# Minibinder variants against a bacterial hemerythrin-like protein

The target is a hemerythrin-like domain-containing protein from bacteria.

Target sequence: MIIERLSQEHLNIEKLLAILERELEVFDRGDRADYEVIHAVISYFEVYPEVYHHPQEDLVFAKLRARDPAAAAKVGDLAREHQKGAQLLRRVAQAVDSVLAKRGILREDVDLIIRDFIAHERRHMRMEDRDFFPVAVKVLEPHDWTEIASAATSHNDPLFSDVAEERFDTLRAHILRLEQEADAERK

Starting binder: MSKRERRRERRRKVRLVLKEMYKYYLKFMKQYKALKKAGGSEEELAKLQKKNDKQMNKYIKEIEKLMS

A model of the two together, with the target as the first chain:
């Protein structure tokens, strides 16, 4: 079911946010954060959520709004939340690029920019997991779910395939290994 | 080159591949959306998608080689 898949994807996203948070903790204690690992995580976020995750959520939300406008209004403006996350991510990407290019940017500012992104993404996923998804499951009927599934396949973004899913699973595994290596080197 | 230096160089190389992968993917998505809006045929869209899939597989194989 699409909601179960979206919820599982939130767990995968949280694993990567935890990597970012761990690198910020390294910085906070006066050790050297690995900006190569941070950039690898940012590269993942620039593709996976925007191309895969958010379009599926937008399809579900459109059906919820059509079925129960009052319930959709209580959830909020999903598209605006996604746009805000994308804006914060661009700020992070620019800041990390500046660090890696050795341009004069304060690491304190980079830290705050990354914290803002993590906080927004966690708050957004909590709202979806606790408010949006349960309301959608309660309100939408079997034919709504059939139409969502058909829309996702027939209006294909090319990334809604098992091959694409496996590809991103592999990339996440590699990123996790990079963090493990960086952690081992700091000891 | 020390073991630590080799691993750091590997991480840098993986990052650069990921950055190129991201740039290629966004360019593909713009091209795909533009072609679809312009009324591109199912065959034209599939051809563009197949080209992107081939390139994505190359990036992933390169990363796997670096990580091995």
């Amino acid at each position: 079911m699409i909601i179960e898949r979206l919820s599982q994807e939130h767990l995968n996203i949280e694993k990567l946010l935890a990597i970012l948070e761990r690198e910020l903790e390294v910085f906070d204690r006066g050790d050297r954060a690995d900006y190569e690992v941070i950039h690898a995580v940012i590269s993942y976020f620039e593709v996976y959520p925007e191309v895969y995750h958010h379009p599926q959520e937008d399809l579900v939300f459109a059906k919820l709004r059509a079925r129960d406008p009052a319930a959709a209004a209580k959830v909020g403006d999903l598209a605006r939340e996604h746009q805000k996350g994308a804006q914060l991510l661009r700020r992070v990407a620019q800041a990390v690029d500046s660090v890696l290019a050795k341009r004069g940017i304060l690491r304190e500012d980079v830290d705050l920019i990354i914290r803002d992104f993590i906080a927004h993404e966690r708050r957004h996923m909590r709202m979806e997991d606790r408010d949006f998804f349960p309301v959608a499951v309660k309100v939408l009927e079997p034919h709504d779910w059939t139409e969502i599934a058909s829309a996702a396949t027939s209006h294909n973004d090319p990334l809604f395939s098992d091959v694409a899913e496996e590809r991103f699973d592999t990339l996440r595994a590699h990123i996790l290994r990079l963090e493990q290596e960086a952690d081992a080197e700091r000891k | 080159m020390s073991k630590r230096e080799r691993r750091r160089e590997r991480r840098r190389k993986v990052r650069l591949v990921l950055k190129e992968m991201y740039k290629y993917y966004l360019k593909f998505m713009k091209q795909y959306k533009a072609l679809k809006k312009a009324g591109g045929s199912e065959e034209e869209l599939a051809k563009l998608q197949k080209k992107n899939d081939k390139q994505m597989n190359k990036y992933i194989k390169e990363i796997e080689k670096l990580m091995s």

All structures and binding outcomes here are computed predictions, untested by experiment.

## Design 1: F28Y

Problem: Phe28, on the binder's first helix, rests against target loop residue Pro158. What does F28Y do?

Solution: Predicted binding matches that of the parent, the best design so far, so the starting sequence stays. Tyr28 also meets Pro158, and its hydroxyl appears to add little.

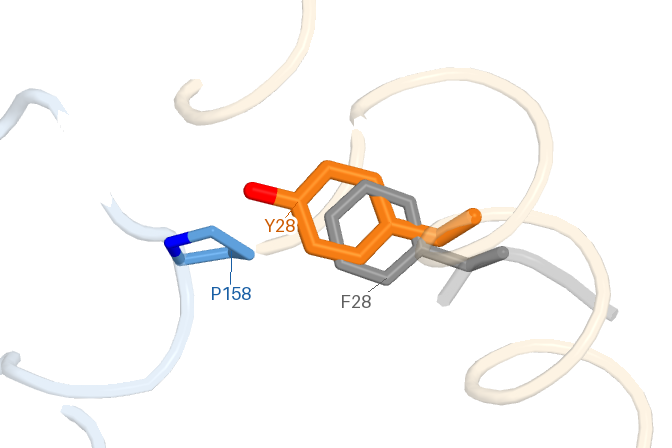
F28Y beside target Pro158, with the old side chain gray, the new one orange and target residues blue. Only one of the repeated predictions is pictured each time, with dashes for its possible hydrogen bonds; the text counts only contacts that most of the models share.

## Design 2: R15M

Problem: Binder Arg15, in helix 1, forms a salt bridge with target Glu36 and touches His39 and Leu100. How does R15M fare?

Solution: The design is predicted to bind about as tightly, and Arg15 stays. Met15 lies against Glu36 and His39, suggesting that a long side chain can serve here without a charge.

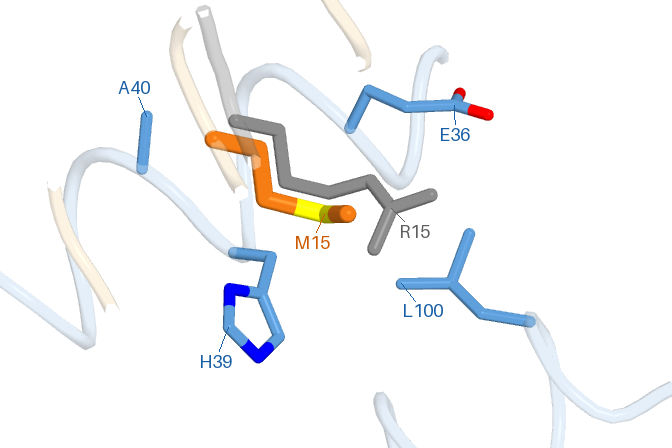
R15M with target Glu36, His39, Ala40 and Leu100.

## Design 3: R8K

Problem: Early in helix 1, binder Arg8 pairs with target Glu185. What follows from R8K, which keeps the positive charge?

Solution: Predicted binding is essentially unchanged, and the parent stands. Lys8 makes no lasting target contact, so this salt bridge seems dispensable.

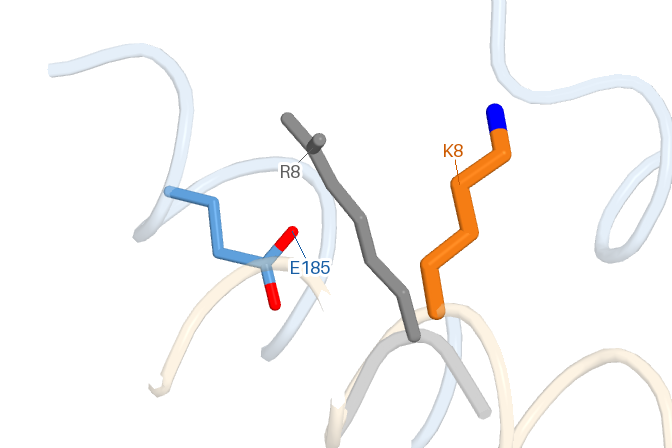
R8K with target Glu185.

## Design 4: R4N

Problem: Near the binder's amino terminus, Arg4 donates a hydrogen bond to the backbone of target Glu185. Does R4N matter?

Solution: Modelled binding holds level, so the edit is left behind. Asn4 touches Glu185 without that bond, and binder Lys19 loses contact with target His39. Neither loss appears costly.

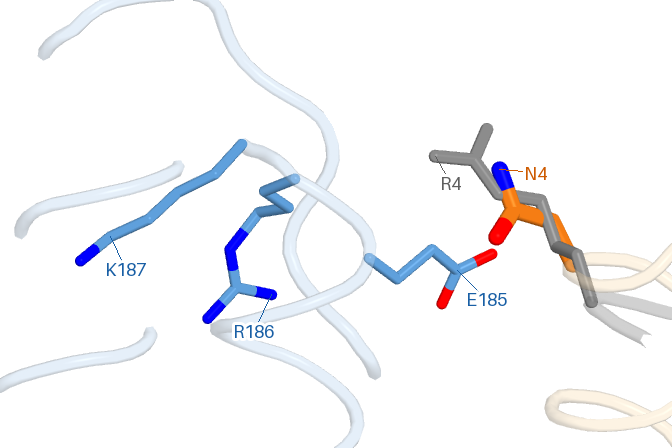
R4N with target Glu185, Arg186 and Lys187.

## Design 5: R11V

Problem: Binder Arg11, in helix 1, forms salt bridges with target Asp34 and Glu185 and lies against Leu178 and Ala182. What happens with R11V?

Solution: It is predicted to bind much like the parent, which is retained. Val11 touches target Glu36 and Leu178, and the binder shifts. Its Arg7 now pairs with Asp34 and hydrogen-bonds to the Leu178 backbone. Binder Arg15 trades packing against target Glu36 and Leu100 for a hydrogen bond to His39, which binder Lys19 leaves. This rearrangement may offset the lost salt bridges.

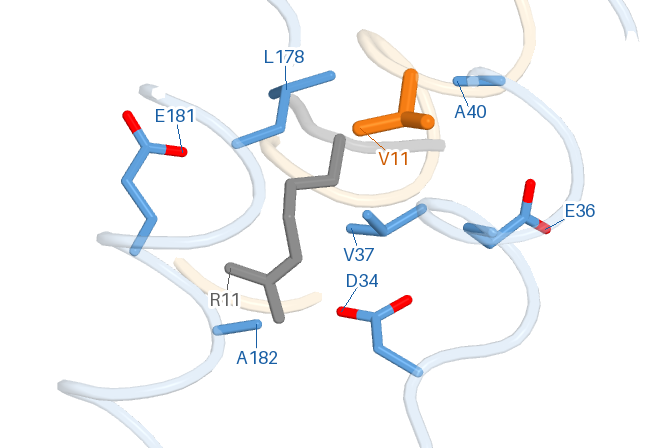
R11V with target Asp34, Glu36, Leu178 and Ala182.

## Design 6: V14A

Problem: Val14, in binder helix 1, makes a nonpolar contact with target Leu178. What is the effect of V14A?

Solution: This design is predicted to bind more weakly, so Val14 stays. Its placement on the target is too uncertain to read contacts from, though alanine may be too short to cover Leu178.

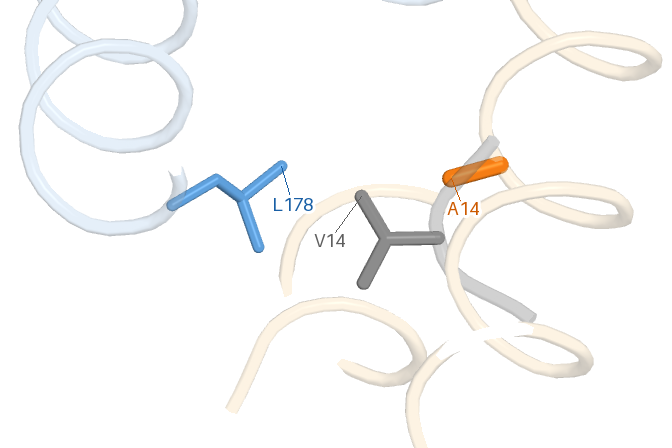
V14A with target Leu178.

## Design 7: R11Y

Problem: R11Y puts an aromatic ring where binder Arg11 reaches target Asp34, Glu185, Leu178 and Ala182. How does it compare?

Solution: Weaker binding is predicted, and the edit is dropped. No reliable bound arrangement emerges, so any explanation is tentative. Tyrosine removes the charge and may be harder to accommodate than valine.

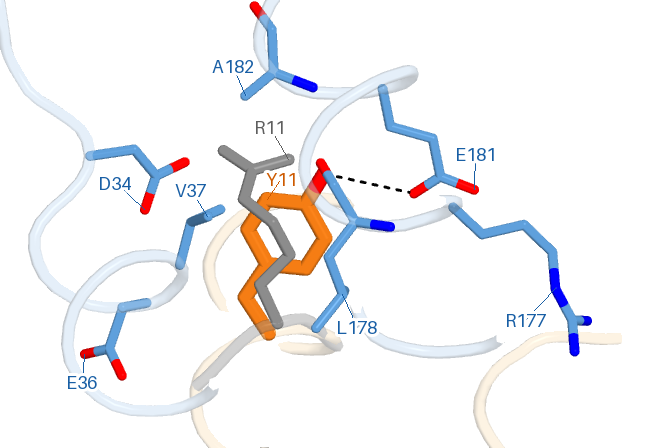
R11Y with target Asp34, Leu178, Glu181 and Ala182.

## Design 8: Y22F

Problem: Midway along helix 1, binder Tyr22 touches Glu46 and Val47 on a target helix. What comes of removing its hydroxyl with Y22F?

Solution: The design is predicted to bind far more tightly and becomes the parent. Phe22 keeps Val47, leaves Glu46 and gains target Ser43, Tyr44 and Leu171. Burying a hydroxyl without a partner is costly, so the plain ring probably settles more easily into this largely nonpolar site.

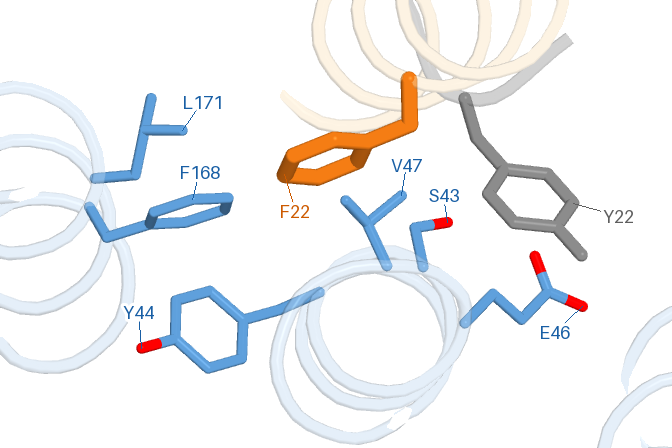
Y22F with target Ser43, Tyr44, Glu46, Val47, Phe168 and Leu171.

## Design 9: Q49S

Problem: Gln49, in binder helix 2, leans on target Pro158. What does shortening it with Q49S do?

Solution: Little changes in predicted binding, and Gln49 remains. Ser49 only grazes target Asn156 and Pro158, which suggests that the glutamine contact contributes little.

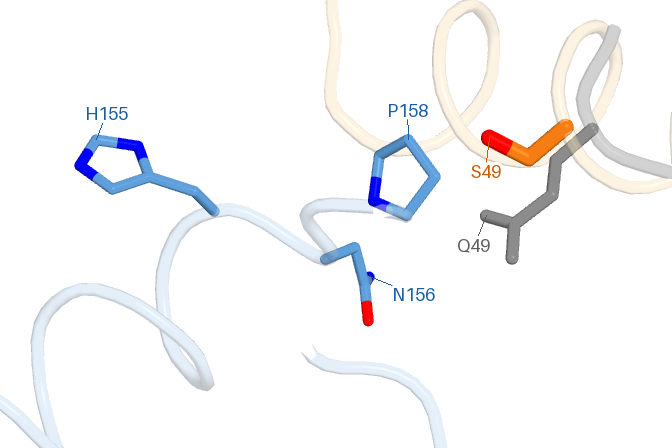
Q49S with target His155, Asn156 and Pro158.

## Design 10: R11N

Problem: In this parent, binder Arg11 still bridges target Asp34 and Glu185 and touches Leu178 and Ala182. Where does R11N lead?

Solution: The variant is predicted to bind more weakly and is set aside. Asn11 merely brushes target Asp34, Glu36 and Leu178, while binder Val14 loses Leu178 and binder Lys19 loses target His39. Asparagine seems to offer neither arginine's charged reach nor valine's nonpolar packing.

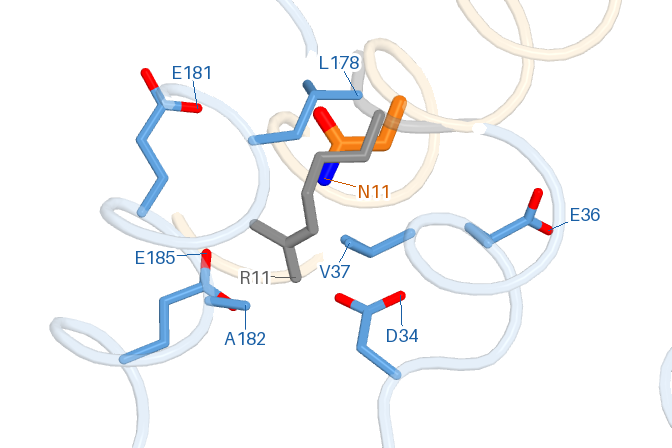
R11N with target Asp34, Glu36, Leu178 and Glu185.

## Design 11: M67D

Problem: At the end of helix 2, binder Met67 lies against target Arg177 and Leu178, and its backbone hydrogen-bonds to Arg177. What does M67D bring?

Solution: The binder is predicted to bind far more weakly, so Met67 is kept. Asp67 hydrogen-bonds to target His174 and touches Arg177, but loses Leu178 and sits near negatively charged Glu181. Binder Arg15, Leu18 and Ile60 also part from target Leu100, Ala40 and Arg167, respectively. Charge repulsion and lost packing probably outweigh the new bond.

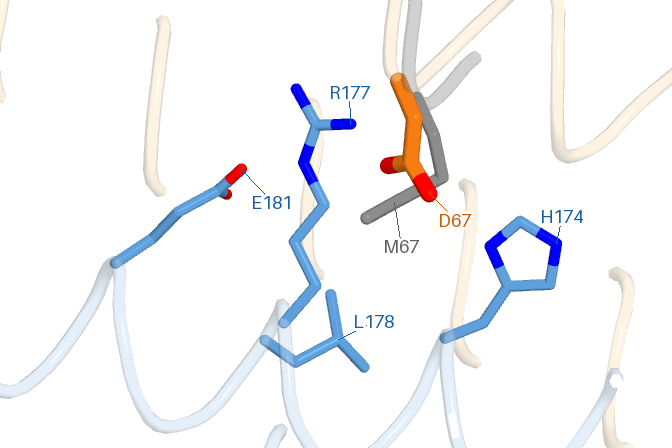
M67D with target His174, Arg177, Leu178 and Glu181.

## Design 12: Q49F

Problem: Q49F places a large ring where binder Gln49 meets target Pro158. Does binding change?

Solution: The prediction is about even, and the parent stands. Phe49 contacts target Pro158 and Ser161, and binder Lys36 gains a salt bridge to target Asp157. With serine also tolerated, position 49 appears to have little influence.

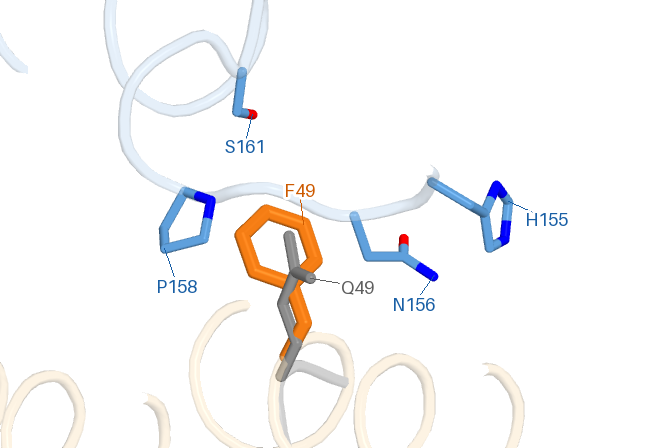
Q49F with target His155, Asn156, Pro158 and Ser161.

## Design 13: F28W

Problem: Binder Phe28 sits against target Pro158. What does the larger ring system of F28W do?

Solution: Binding is predicted to stay similar, and Phe28 is retained. Trp28 meets the same proline, so each of the aromatic side chains tried seems to cover it adequately.

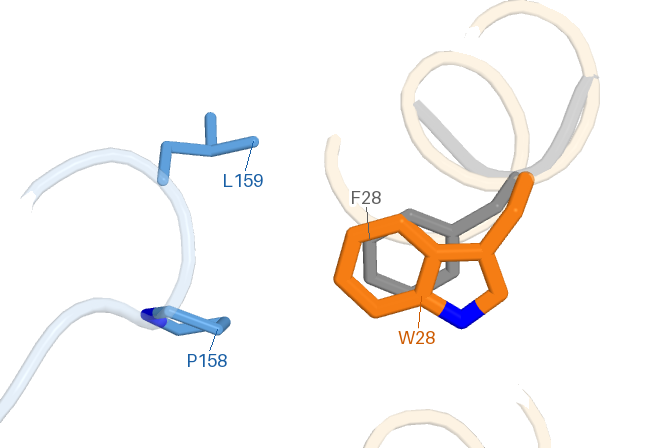
F28W with target Pro158 and Leu159.

## Design 14: K19E

Problem: Lys19, in binder helix 1, touches target His39. What happens when K19E reverses its charge?

Solution: This design is predicted to bind more tightly, and K19E joins Y22F in the parent. Glu19 still touches His39, while binder Arg15 exchanges target Leu100 for Ala40. Glu19 also lies near the like charge of target Asp97, so the contacts do not readily explain the gain.

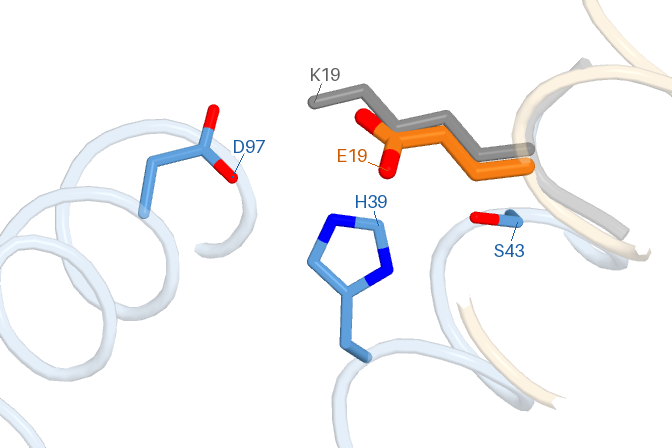
K19E with target His39, Ser43 and Asp97.

## Design 15: M21L

Problem: Binder Met21, in helix 1, contacts Arg167 and Leu171 on a target helix. How does M21L fare?

Solution: Tighter binding is predicted, and the edit is carried forward. Leu21 keeps only Leu171, and binder Tyr25 loses its hydrogen bond and packing with target Tyr52. These losses do not account for the result, but the less flexible leucine may fit Leu171 at a lower entropic cost.

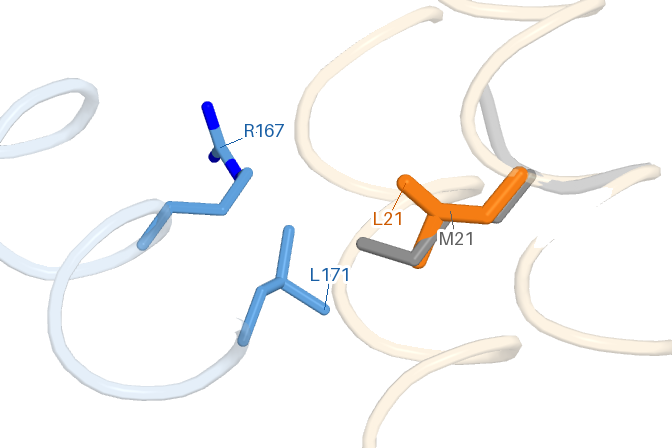
M21L with target Arg167 and Leu171.

## Design 16: R15P

Problem: Binder Arg15 now pairs with target Glu36 and touches His39 and Ala40. What is the result of R15P?

Solution: The design is predicted to bind more weakly, so Arg15 stays. Pro15 touches target Glu36, Ala40 and Leu178, and binder Tyr25 regains target Tyr52. However, binder Arg7, Arg10 and Arg12 lose target Glu185, Glu181 and Glu36, respectively. Since methionine is tolerated in an earlier parent, helix distortion by proline is a likelier cause than lost charge.

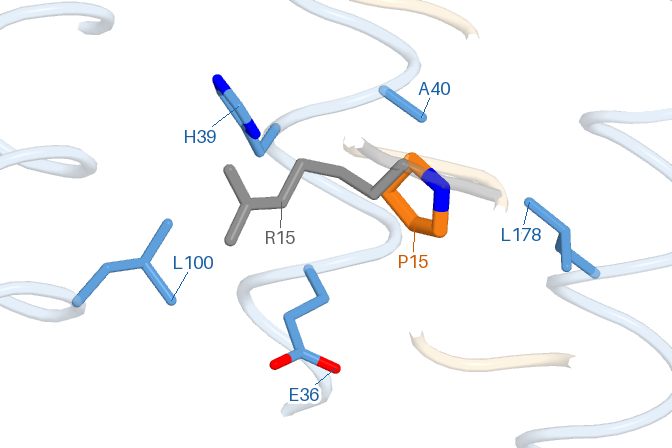
R15P with target Glu36, His39, Ala40, Leu100 and Leu178.

## Design 17: K36L

Problem: Late in helix 1, binder Lys36 forms a salt bridge with target loop residue Asp157. What does K36L change?

Solution: Predicted binding is much the same, and the parent is kept. Leu36 has no persistent target contact, suggesting that the salt bridge adds little.

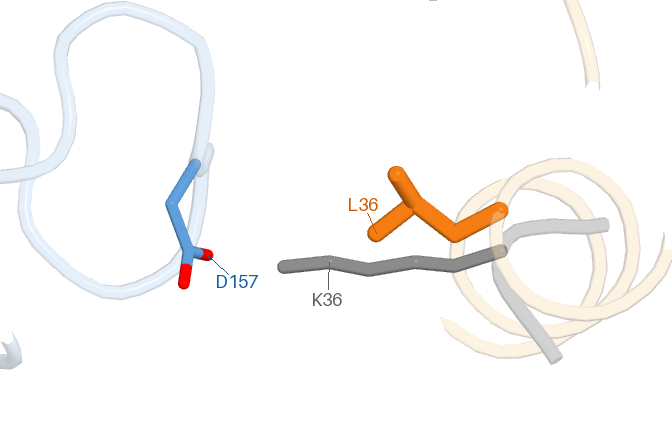
K36L with target Asp157.

## The best design: K19E/M21L/Y22F

Design 15 ranks highest and is predicted to bind far more tightly than the starting binder.

Final sequence: MSKRERRRERRRKVRLVLEELFKYYLKFMKQYKALKKAGGSEEELAKLQKKNDKQMNKYIKEIEKLMS

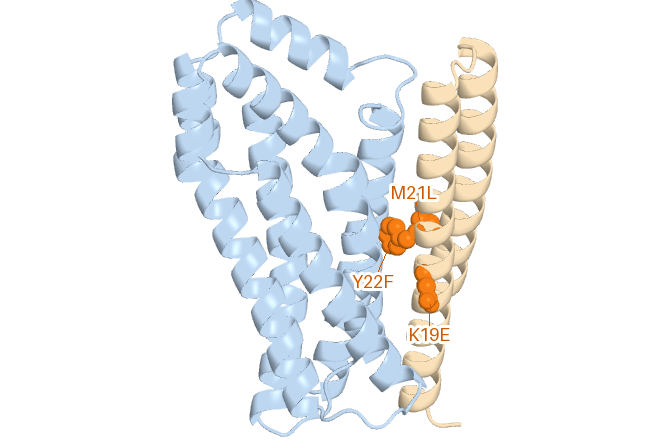
The final complex, with the target pale blue, the binder pale orange and the K19E/M21L/Y22F side chains as orange spheres.

## What this target wants from a binder

The predictions favor a nonpolar center on binder helix 1, with Phe22 against target Tyr44, Val47, Phe168 and Leu171, and Leu21 beside Leu171. They also favor covering target Leu178 with nonpolar side chains such as binder Val14 and Met67.

Around that center, arginine at binder position 11 suits target Asp34, Glu181 and Glu185, although valine is tolerated with a shifted fit. Glutamate is preferred to lysine at position 19, for unclear reasons. Position 28 accepts each aromatic residue tried, and the edits at 4, 8, 36 and 49 make little predicted difference.

In the binder, the predictions argue against a ring hydroxyl at 22, alanine at 14, tyrosine or asparagine at 11, proline at 15, and especially aspartate at 67, near target Glu181.